# Designing a helical minibinder for NusB

This site on the alphaproteobacterial transcription antitermination protein NusB poses a problem of mixed chemistry. Aromatic and aliphatic side chains lie among amides and charges, so a binder must cover greasy surface while accommodating polar neighbours. All structures and outcomes here were computed, and none was measured.

Target sequence: MKVKRNARLAAVQVIFQYYFSKSDINKIISDFSNLNEDSLKKKKYNSYDKKLFKKIVLGVCNNQNKIKLLIENNLSENWFYERVDPTMRSIISLGVYELSFCENTPHNVIIDEYVSIAGLFFNKTNTGFVNGILDTISKIIRENEGN

Starting binder: MKKLSDMSKSEKEKIIKELKQLIEALKIKIKQLKKQIKKAKKRLKFKLRMSGGPGGITYSEQFDKEMEIIMLEIFLKTMKKLKKKYKKELKELQ

Backbone model:
Amino acid sequence: MKVKRNARLAAVQVIFQYYFSKSDINKIISDFSNLNEDSLKKKKYNSYDKKLFKKIVLGVCNNQNKIKLLIENNLSENWFYERVDPTMRSIISLGVYELSFCENTPHNVIIDEYVSIAGLFFNKTNTGFVNGILDTISKIIRENEGN
Amino acid sequence: MKKLSDMSKSEKEKIIKELKQLIEALKIKIKQLKKQIKKAKKRLKFKLRMSGGPGGITYSEQFDKEMEIIMLEIFLKTMKKLKKKYKKELKELQ
């Protein structure tokens, strides 16, 4: 459970760097792994789910156009995709990927995780935005999933 | 060297403008993240003082919060590394 949250948090950082730097994603993943090894050996470097991390990072990168369209089509009138804070955009992109492709994880678990992660960076107004957009997209792509 | 001498003045000016924008954005994000890390550390320190009471923190919660802070510190190091890289690239074009 905690290792999956840590994987999602690590993925936010990597997707932020990918969006920001436009560098090759495999280089960014490699650099992330090396940085962790150097900086955090003594602090339980292996406390995240590496399989989930790679899956959701590569998943976002391989599905960028679909994820962007889902986000853009469900932004309220006062929000533009390009004006969304890069950290927030990374969080929403990963949430949309998991909602779209990780069918075995319940939608409320996905939404709660990414709203909780957003709370590390943003105030309640902005975490409410993350909750609203992920909930709306969830209803579109998981319409038959119960509570 | 070959790449710099082959660039037109217009191409060079465009790249300089983009680098300046990226550096400024990173400065803002670094400042915001430093504040959030400091806040998270202060909150954890307060919770550790309350250990054993109704508002206290378990060992498991302590480990989770510490790992969160470590991940945020990694994020901060990444932003600083990117800023340093772009400042170096900007200097080479000027």

The 94-residue binder met NusB with two helices, the second supplying most of the interface. Each step mutated the parent, the best design up to that point.

## Step 1

Glutamine 36 to methionine, in the binder's first helix, accompanied aspartate 64 to glutamate and glutamate 68 to tryptophan in the second. Gln36 had grazed target Leu120 and Phe121, Asp64 had touched target Lys2, and Glu68 had formed a salt bridge with target Arg5 beside Leu120.

The modelled interaction got far weaker, and no reliable pose emerged. Replacing Arg5's charged partner with a bulky ring was a plausible cause.

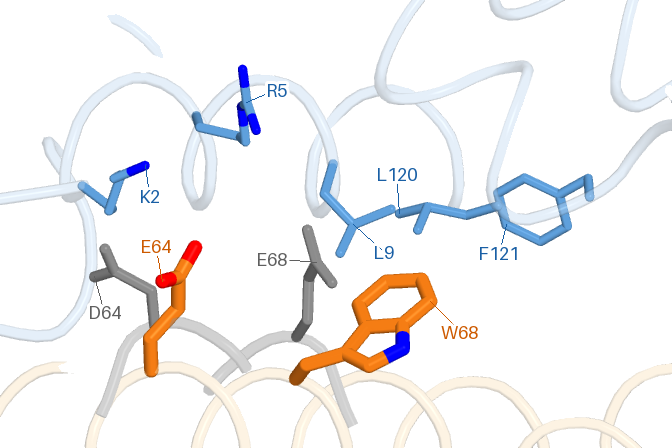
Glutamate 68 to tryptophan and aspartate 64 to glutamate near target Lys2 and Arg5, with old side chains gray, new ones orange and target residues blue. In every panel, a dashed line is a polar contact in that particular model; the discussion ignores those that don't recur across predictions.

## Step 2

Glutamate 68 to aspartate shortened the acid paired with target Arg5. Methionine 71 to phenylalanine replaced a second-helix residue lying against target Leu9 and Tyr48.

The pair was predicted to be beneficial, and the variant became the parent. Asp68 kept the salt bridge, while Phe71 retained methionine's partners and added target Asn6, Ala10 and Leu40. The ring probably filled this largely nonpolar patch better, although neither mutation was tested alone.

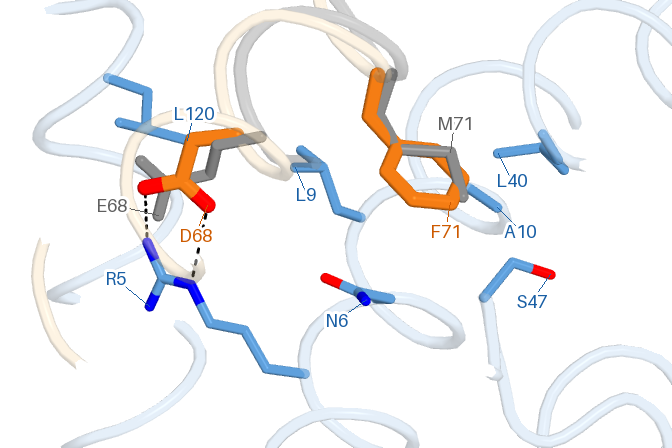
Methionine 71 to phenylalanine and glutamate 68 to aspartate, with target Arg5, Leu9 and Ala10.

## Step 3

The mutations were leucine 26 to arginine, aspartate 64 to tryptophan and isoleucine 74 to serine. First-helix Leu26 had touched target Phe20, Asp64 had paired with target Lys2, and second-helix Ile74 had met target Phe32, Asn36 and Leu40.

This variant underperformed severely in silico and could not be placed with confidence. Losing hydrophobic packing and a salt bridge together may have been responsible.

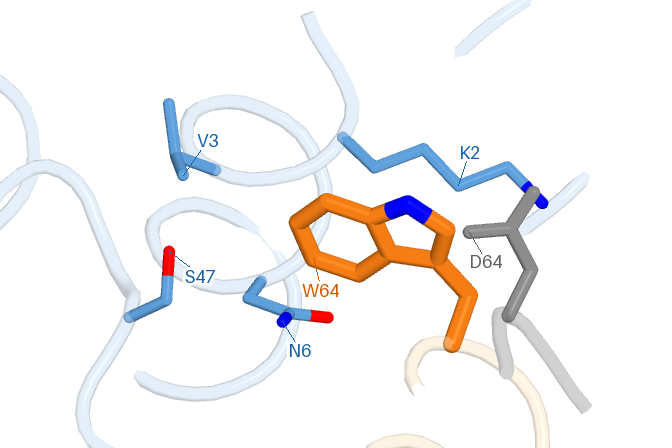
Aspartate 64 to tryptophan beside target Lys2 and Asn6.

## Step 4

Leucine 33 to glutamine, in the first helix, joined isoleucine 70 to valine and phenylalanine 75 to glutamate in the second. Leu33 had contacted target Phe121, Ile70 target Lys43, and Phe75 target Gln13, Phe16 and Phe121.

The set was predicted to be strongly deleterious, leaving no trustworthy pose. A carboxylate would probably be costly to bury between the target's aromatic rings.

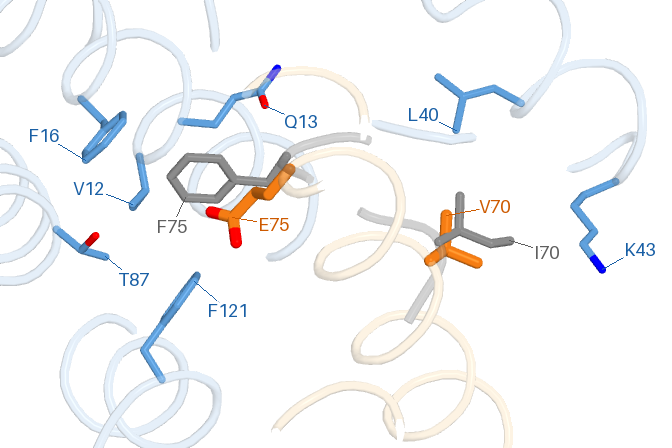
Phenylalanine 75 to glutamate and isoleucine 70 to valine, overlaid on the parent's pose near target Phe16, Lys43 and Phe121.

## Step 5

The second helix received phenylalanine 63 to lysine, isoleucine 74 to leucine and methionine 79 to glutamine. Phe63 had rested on target Tyr45, Ile74 on the patch around target Phe32, and Met79 on target Phe16.

The modelled interaction weakened. Gln79 gained a hydrogen bond to target Gln17, but Lys63 scarcely reached Tyr45, and Leu74 exchanged target Leu40 for Leu35. The new bond apparently did not offset the disturbed packing.

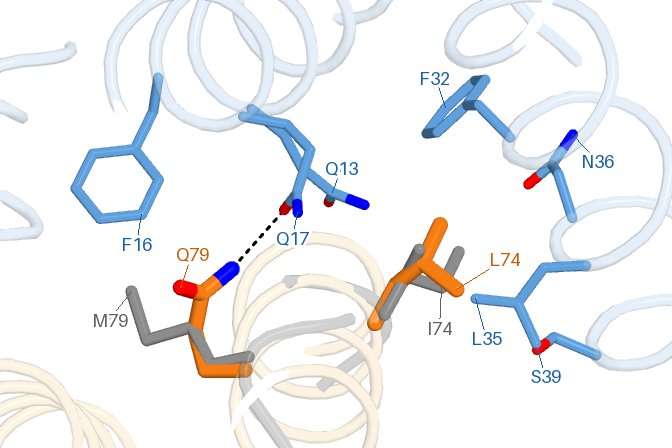
Isoleucine 74 to leucine and methionine 79 to glutamine, with target Phe16, Gln17 and Phe32.

## Step 6

This step combined lysine 29 to tyrosine, glutamine 36 to tryptophan and phenylalanine 71 to leucine. First-helix Lys29 had touched target Phe16, with a salt bridge to Asp85 and a hydrogen bond to Thr87. Gln36 had met target Phe121, and Phe71 the patch around target Leu9.

The variant underperformed in silico. Tyr29 lacked the salt bridge, and Leu71 lost target Ala10, Leu40 and Tyr48. Poorer filling there may have outweighed Trp36's new hydrogen bond to the Phe121 backbone.

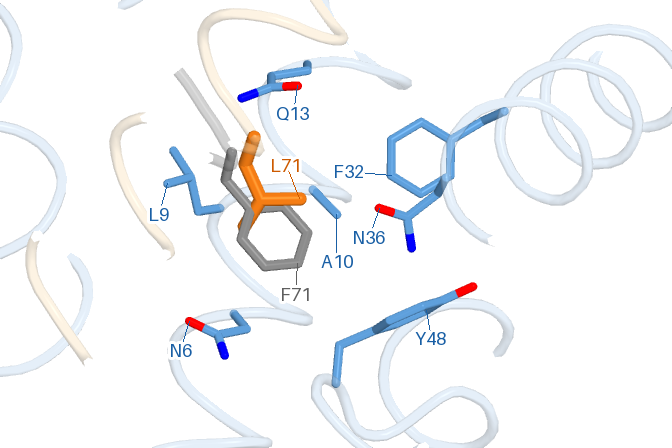
Phenylalanine 71 to leucine among target Leu9, Ala10 and Tyr48.

## Step 7

Phenylalanine 63 to alanine, isoleucine 70 to leucine and lysine 85 to glutamate altered the second helix. The old residues had touched target Tyr45, Lys43 and, faintly, Ser23, respectively.

The combination was predicted to be neutral, and the parent was retained. Leu70 still met Lys43, while Ala63 and Glu85 had no persistent partners, suggesting that the ring at 63 was dispensable here.

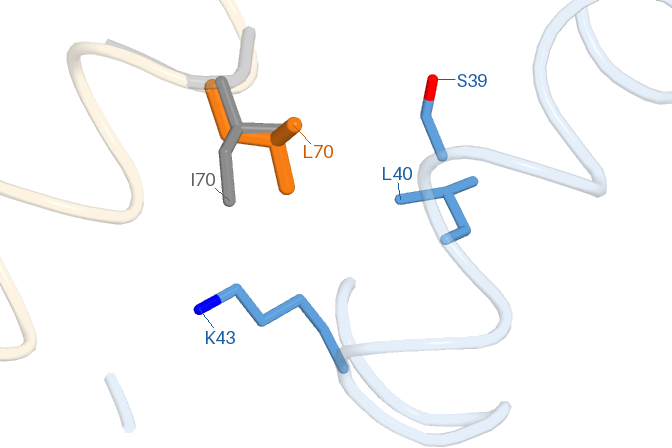
Isoleucine 70 to leucine beside target Ser39, Leu40 and Lys43.

## Step 8

Lysine 29 to alanine was paired with leucine 33 to phenylalanine. Lys29 had engaged target Phe16, Asp85 and Thr87, and Leu33 had leaned on target Phe121.

The predicted effect was deleterious. Phe33 still reached Phe121, but Ala29 only brushed Phe16. A methyl group probably offered too little to replace lysine's polar bonds and packing.

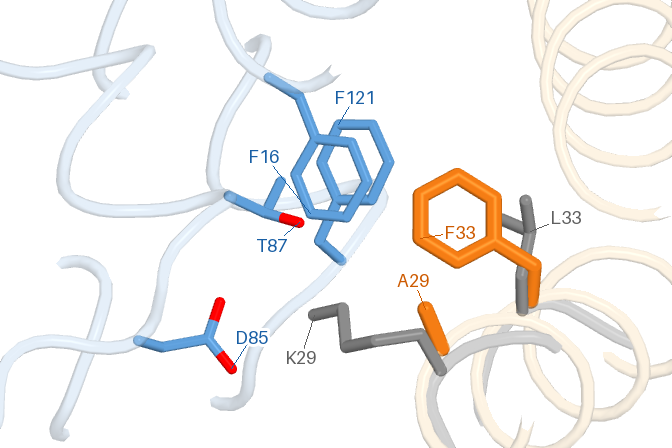
Lysine 29 to alanine and leucine 33 to phenylalanine, with target Phe16, Asp85 and Phe121.

## Step 9

Glutamine 36 to tyrosine came with leucine 82 to valine and tyrosine 86 to leucine. Gln36 had contacted target Phe121, while the other two, late in the second helix, had skimmed target Phe20 and Ser21.

A weaker modelled interaction resulted. Tyr36 moved to target Leu120, and Val82 and Leu86 settled against Phe20. Binder Lys29 lost its hydrogen bond to target Thr87, but the contacts offered no clear explanation.

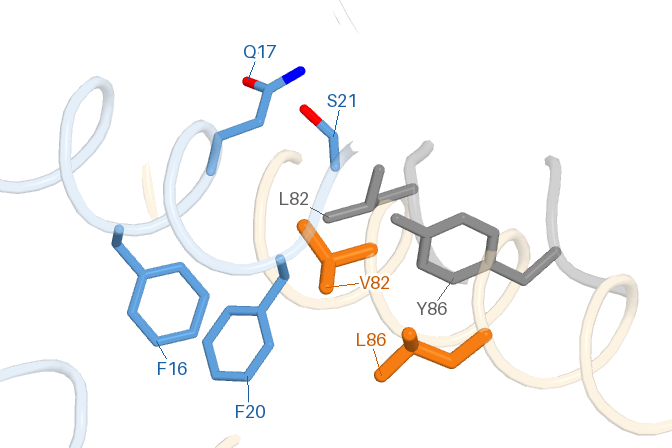
Leucine 82 to valine and tyrosine 86 to leucine near target Phe20 and Ser21.

## Step 10

Lysine 29 to tyrosine and isoleucine 70 to leucine recurred, now with isoleucine 74 to methionine. Lys29 had engaged target Phe16, Asp85 and Thr87, Ile70 target Lys43, and Ile74 target Phe32, Asn36 and Leu40.

The variant outperformed the parent in silico and replaced it. Tyr29 gave up the polar bonds and lay against target Phe16, Phe20 and Pro86. Met74 kept isoleucine's partners, and Leu70 made only glancing contacts. Broader aromatic packing or methionine's flexibility may have helped, though step 6 showed that Tyr29 did not guarantee a gain.

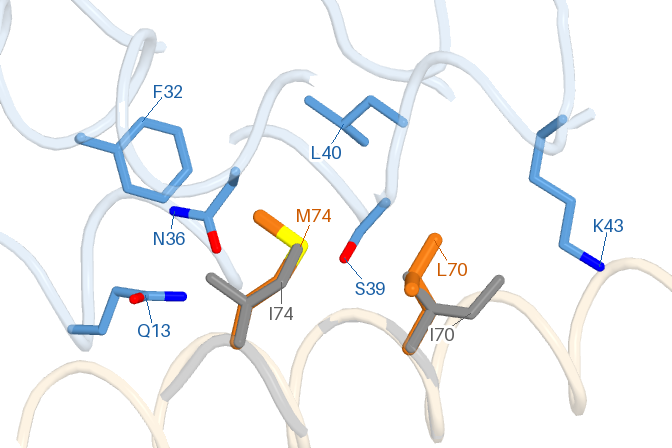
Isoleucine 74 to methionine and isoleucine 70 to leucine, with target Phe32, Leu40 and Lys43.

## Step 11

The mutations were glutamine 32 to aspartate, threonine 78 to serine and leucine 82 to phenylalanine. First-helix Gln32 had grazed target Asp85, second-helix Thr78 had hydrogen-bonded to target Gln13, and Leu82 had covered target Gln17 and Phe20.

Together they were predicted to be deleterious. Ser78 bonded to Gln17 instead, Phe82 traded Phe20 for target Ser21, and Asp32 made no lasting contact. The rearrangement, or repulsion between Asp32 and Asp85, could have contributed.

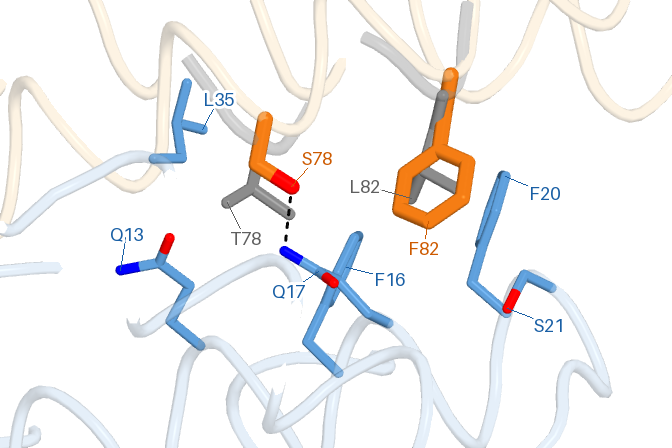
Leucine 82 to phenylalanine and threonine 78 to serine near target Gln13, Gln17 and Phe20.

## Step 12

Phenylalanine 63 to valine accompanied phenylalanine 75 to asparagine and lysine 77 to serine. Phe63 had touched target Met1 and Tyr45, and Phe75 target Gln13, Phe16, Thr87 and Phe121. Lys77 had skirted target Leu35, Asn36 and Ser39.

The modelled interaction became much weaker, and the pose shifted. Asn75 retained only Gln13. As in step 4, a polar residue seemed a poor substitute for this ring, though neither step isolated it.

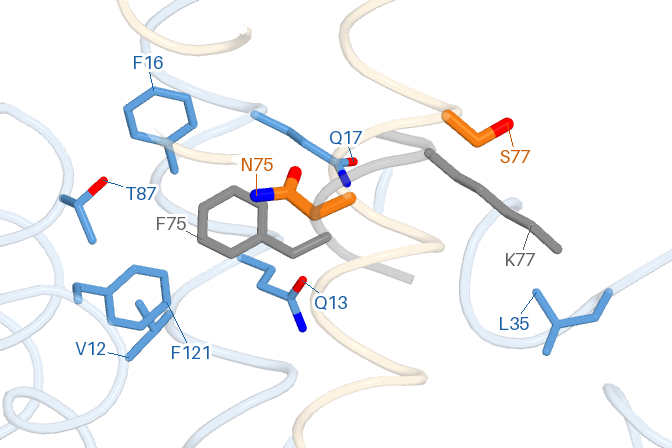
Phenylalanine 75 to asparagine and lysine 77 to serine, with target Gln13, Phe16 and Phe121.

## Step 13

Phenylalanine 71 to threonine was combined with lysine 77 to tyrosine. Phe71 had nestled among target Asn6, Leu9, Ala10 and Tyr48, whereas Lys77 had only brushed the target near Leu35.

In silico, the variant underperformed by a wide margin. It adopted a different pose, with Thr71 touching Asn6 and hydrogen-bonding to target Asn46, and Tyr77 on target Tyr45. Alongside step 6, this suggested that Phe71 anchored the helix better than smaller residues.

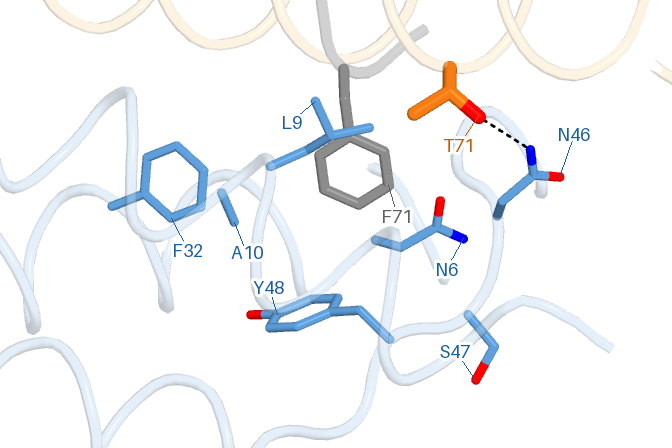
Phenylalanine 71 to threonine near target Asn6, Leu9 and Asn46.

## Step 14

This step made glutamine 36 to methionine, aspartate 68 to asparagine and lysine 77 to tyrosine. Gln36 had met target Phe121, Asp68 had paired with target Arg5, and Lys77 had lain loosely by target Leu35.

The predicted effect was strongly deleterious. Met36 kept Phe121 and Tyr77 rested on Leu35, but Asn68 formed a hydrogen bond in place of the salt bridge. Lost charge was a likely cause, as in step 1, although both variants also carried Met36.

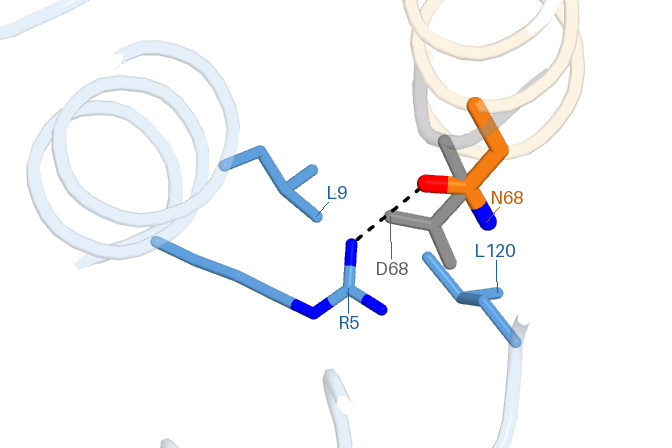
Aspartate 68 to asparagine beside target Arg5 and Leu120.

## Step 15

Phenylalanine 63 to tryptophan, leucine 72 to phenylalanine and lysine 81 to serine changed the second helix. Phe63 had contacted target Met1 and Tyr45, Leu72 target Leu120 and Phe121, and Lys81, marginally, target Asp31.

The modelled interaction weakened sharply. Trp63 moved to target Lys43, Phe72 kept leucine's partners, and binder Gln36 lost Phe121. Crowding by the larger rings was possible, but the contacts did not explain so large a drop.

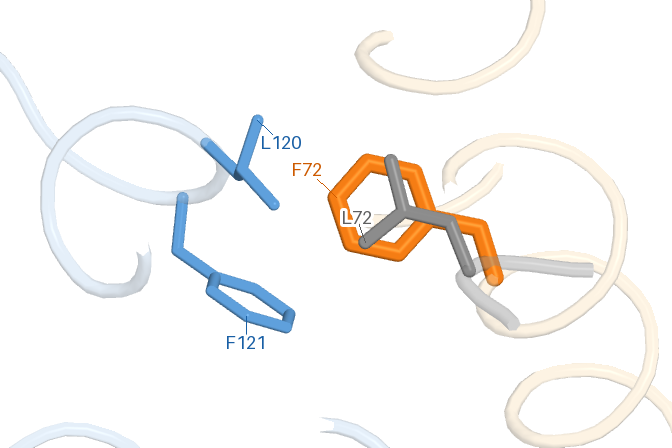
Leucine 72 to phenylalanine against target Leu120 and Phe121.

## The resulting design

The best design came from step 10 and far outperformed the start in silico. It carried Asp68 and Phe71 from step 2, plus Tyr29, Leu70 and Met74.

Final sequence: MKKLSDMSKSEKEKIIKELKQLIEALKIYIKQLKKQIKKAKKRLKFKLRMSGGPGGITYSEQFDKEMDILFLEMFLKTMKKLKKKYKKELKELQ

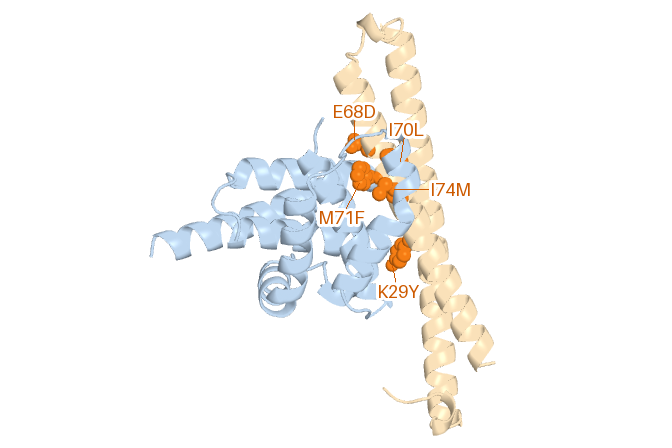
The final complex, with NusB pale blue, the binder pale orange and side chains that differ from the start as orange spheres.

## What NusB wants from a binder

The predictions favored phenylalanines at binder positions 71 and 75, the first against target Leu9, Ala10 and Tyr48, the second against target Phe16 and Phe121. They also favored an acid at 68 facing target Arg5.

Around this core, the preferred combination placed Tyr29 on target Phe16, Phe20 and Pro86, flexible Met74 on target Phe32 and Leu40, and Leu72 on target Leu120 and Phe121. Binder Thr78 supplied a hydrogen bond to target Gln13, while positions 63, 70 and 85 tolerated some change.

The predictions disfavored variants with smaller or polar residues at 71 or 75, an uncharged residue at 68, or alanine at 29. Because mutations always came in groups, each positional preference remained an inference.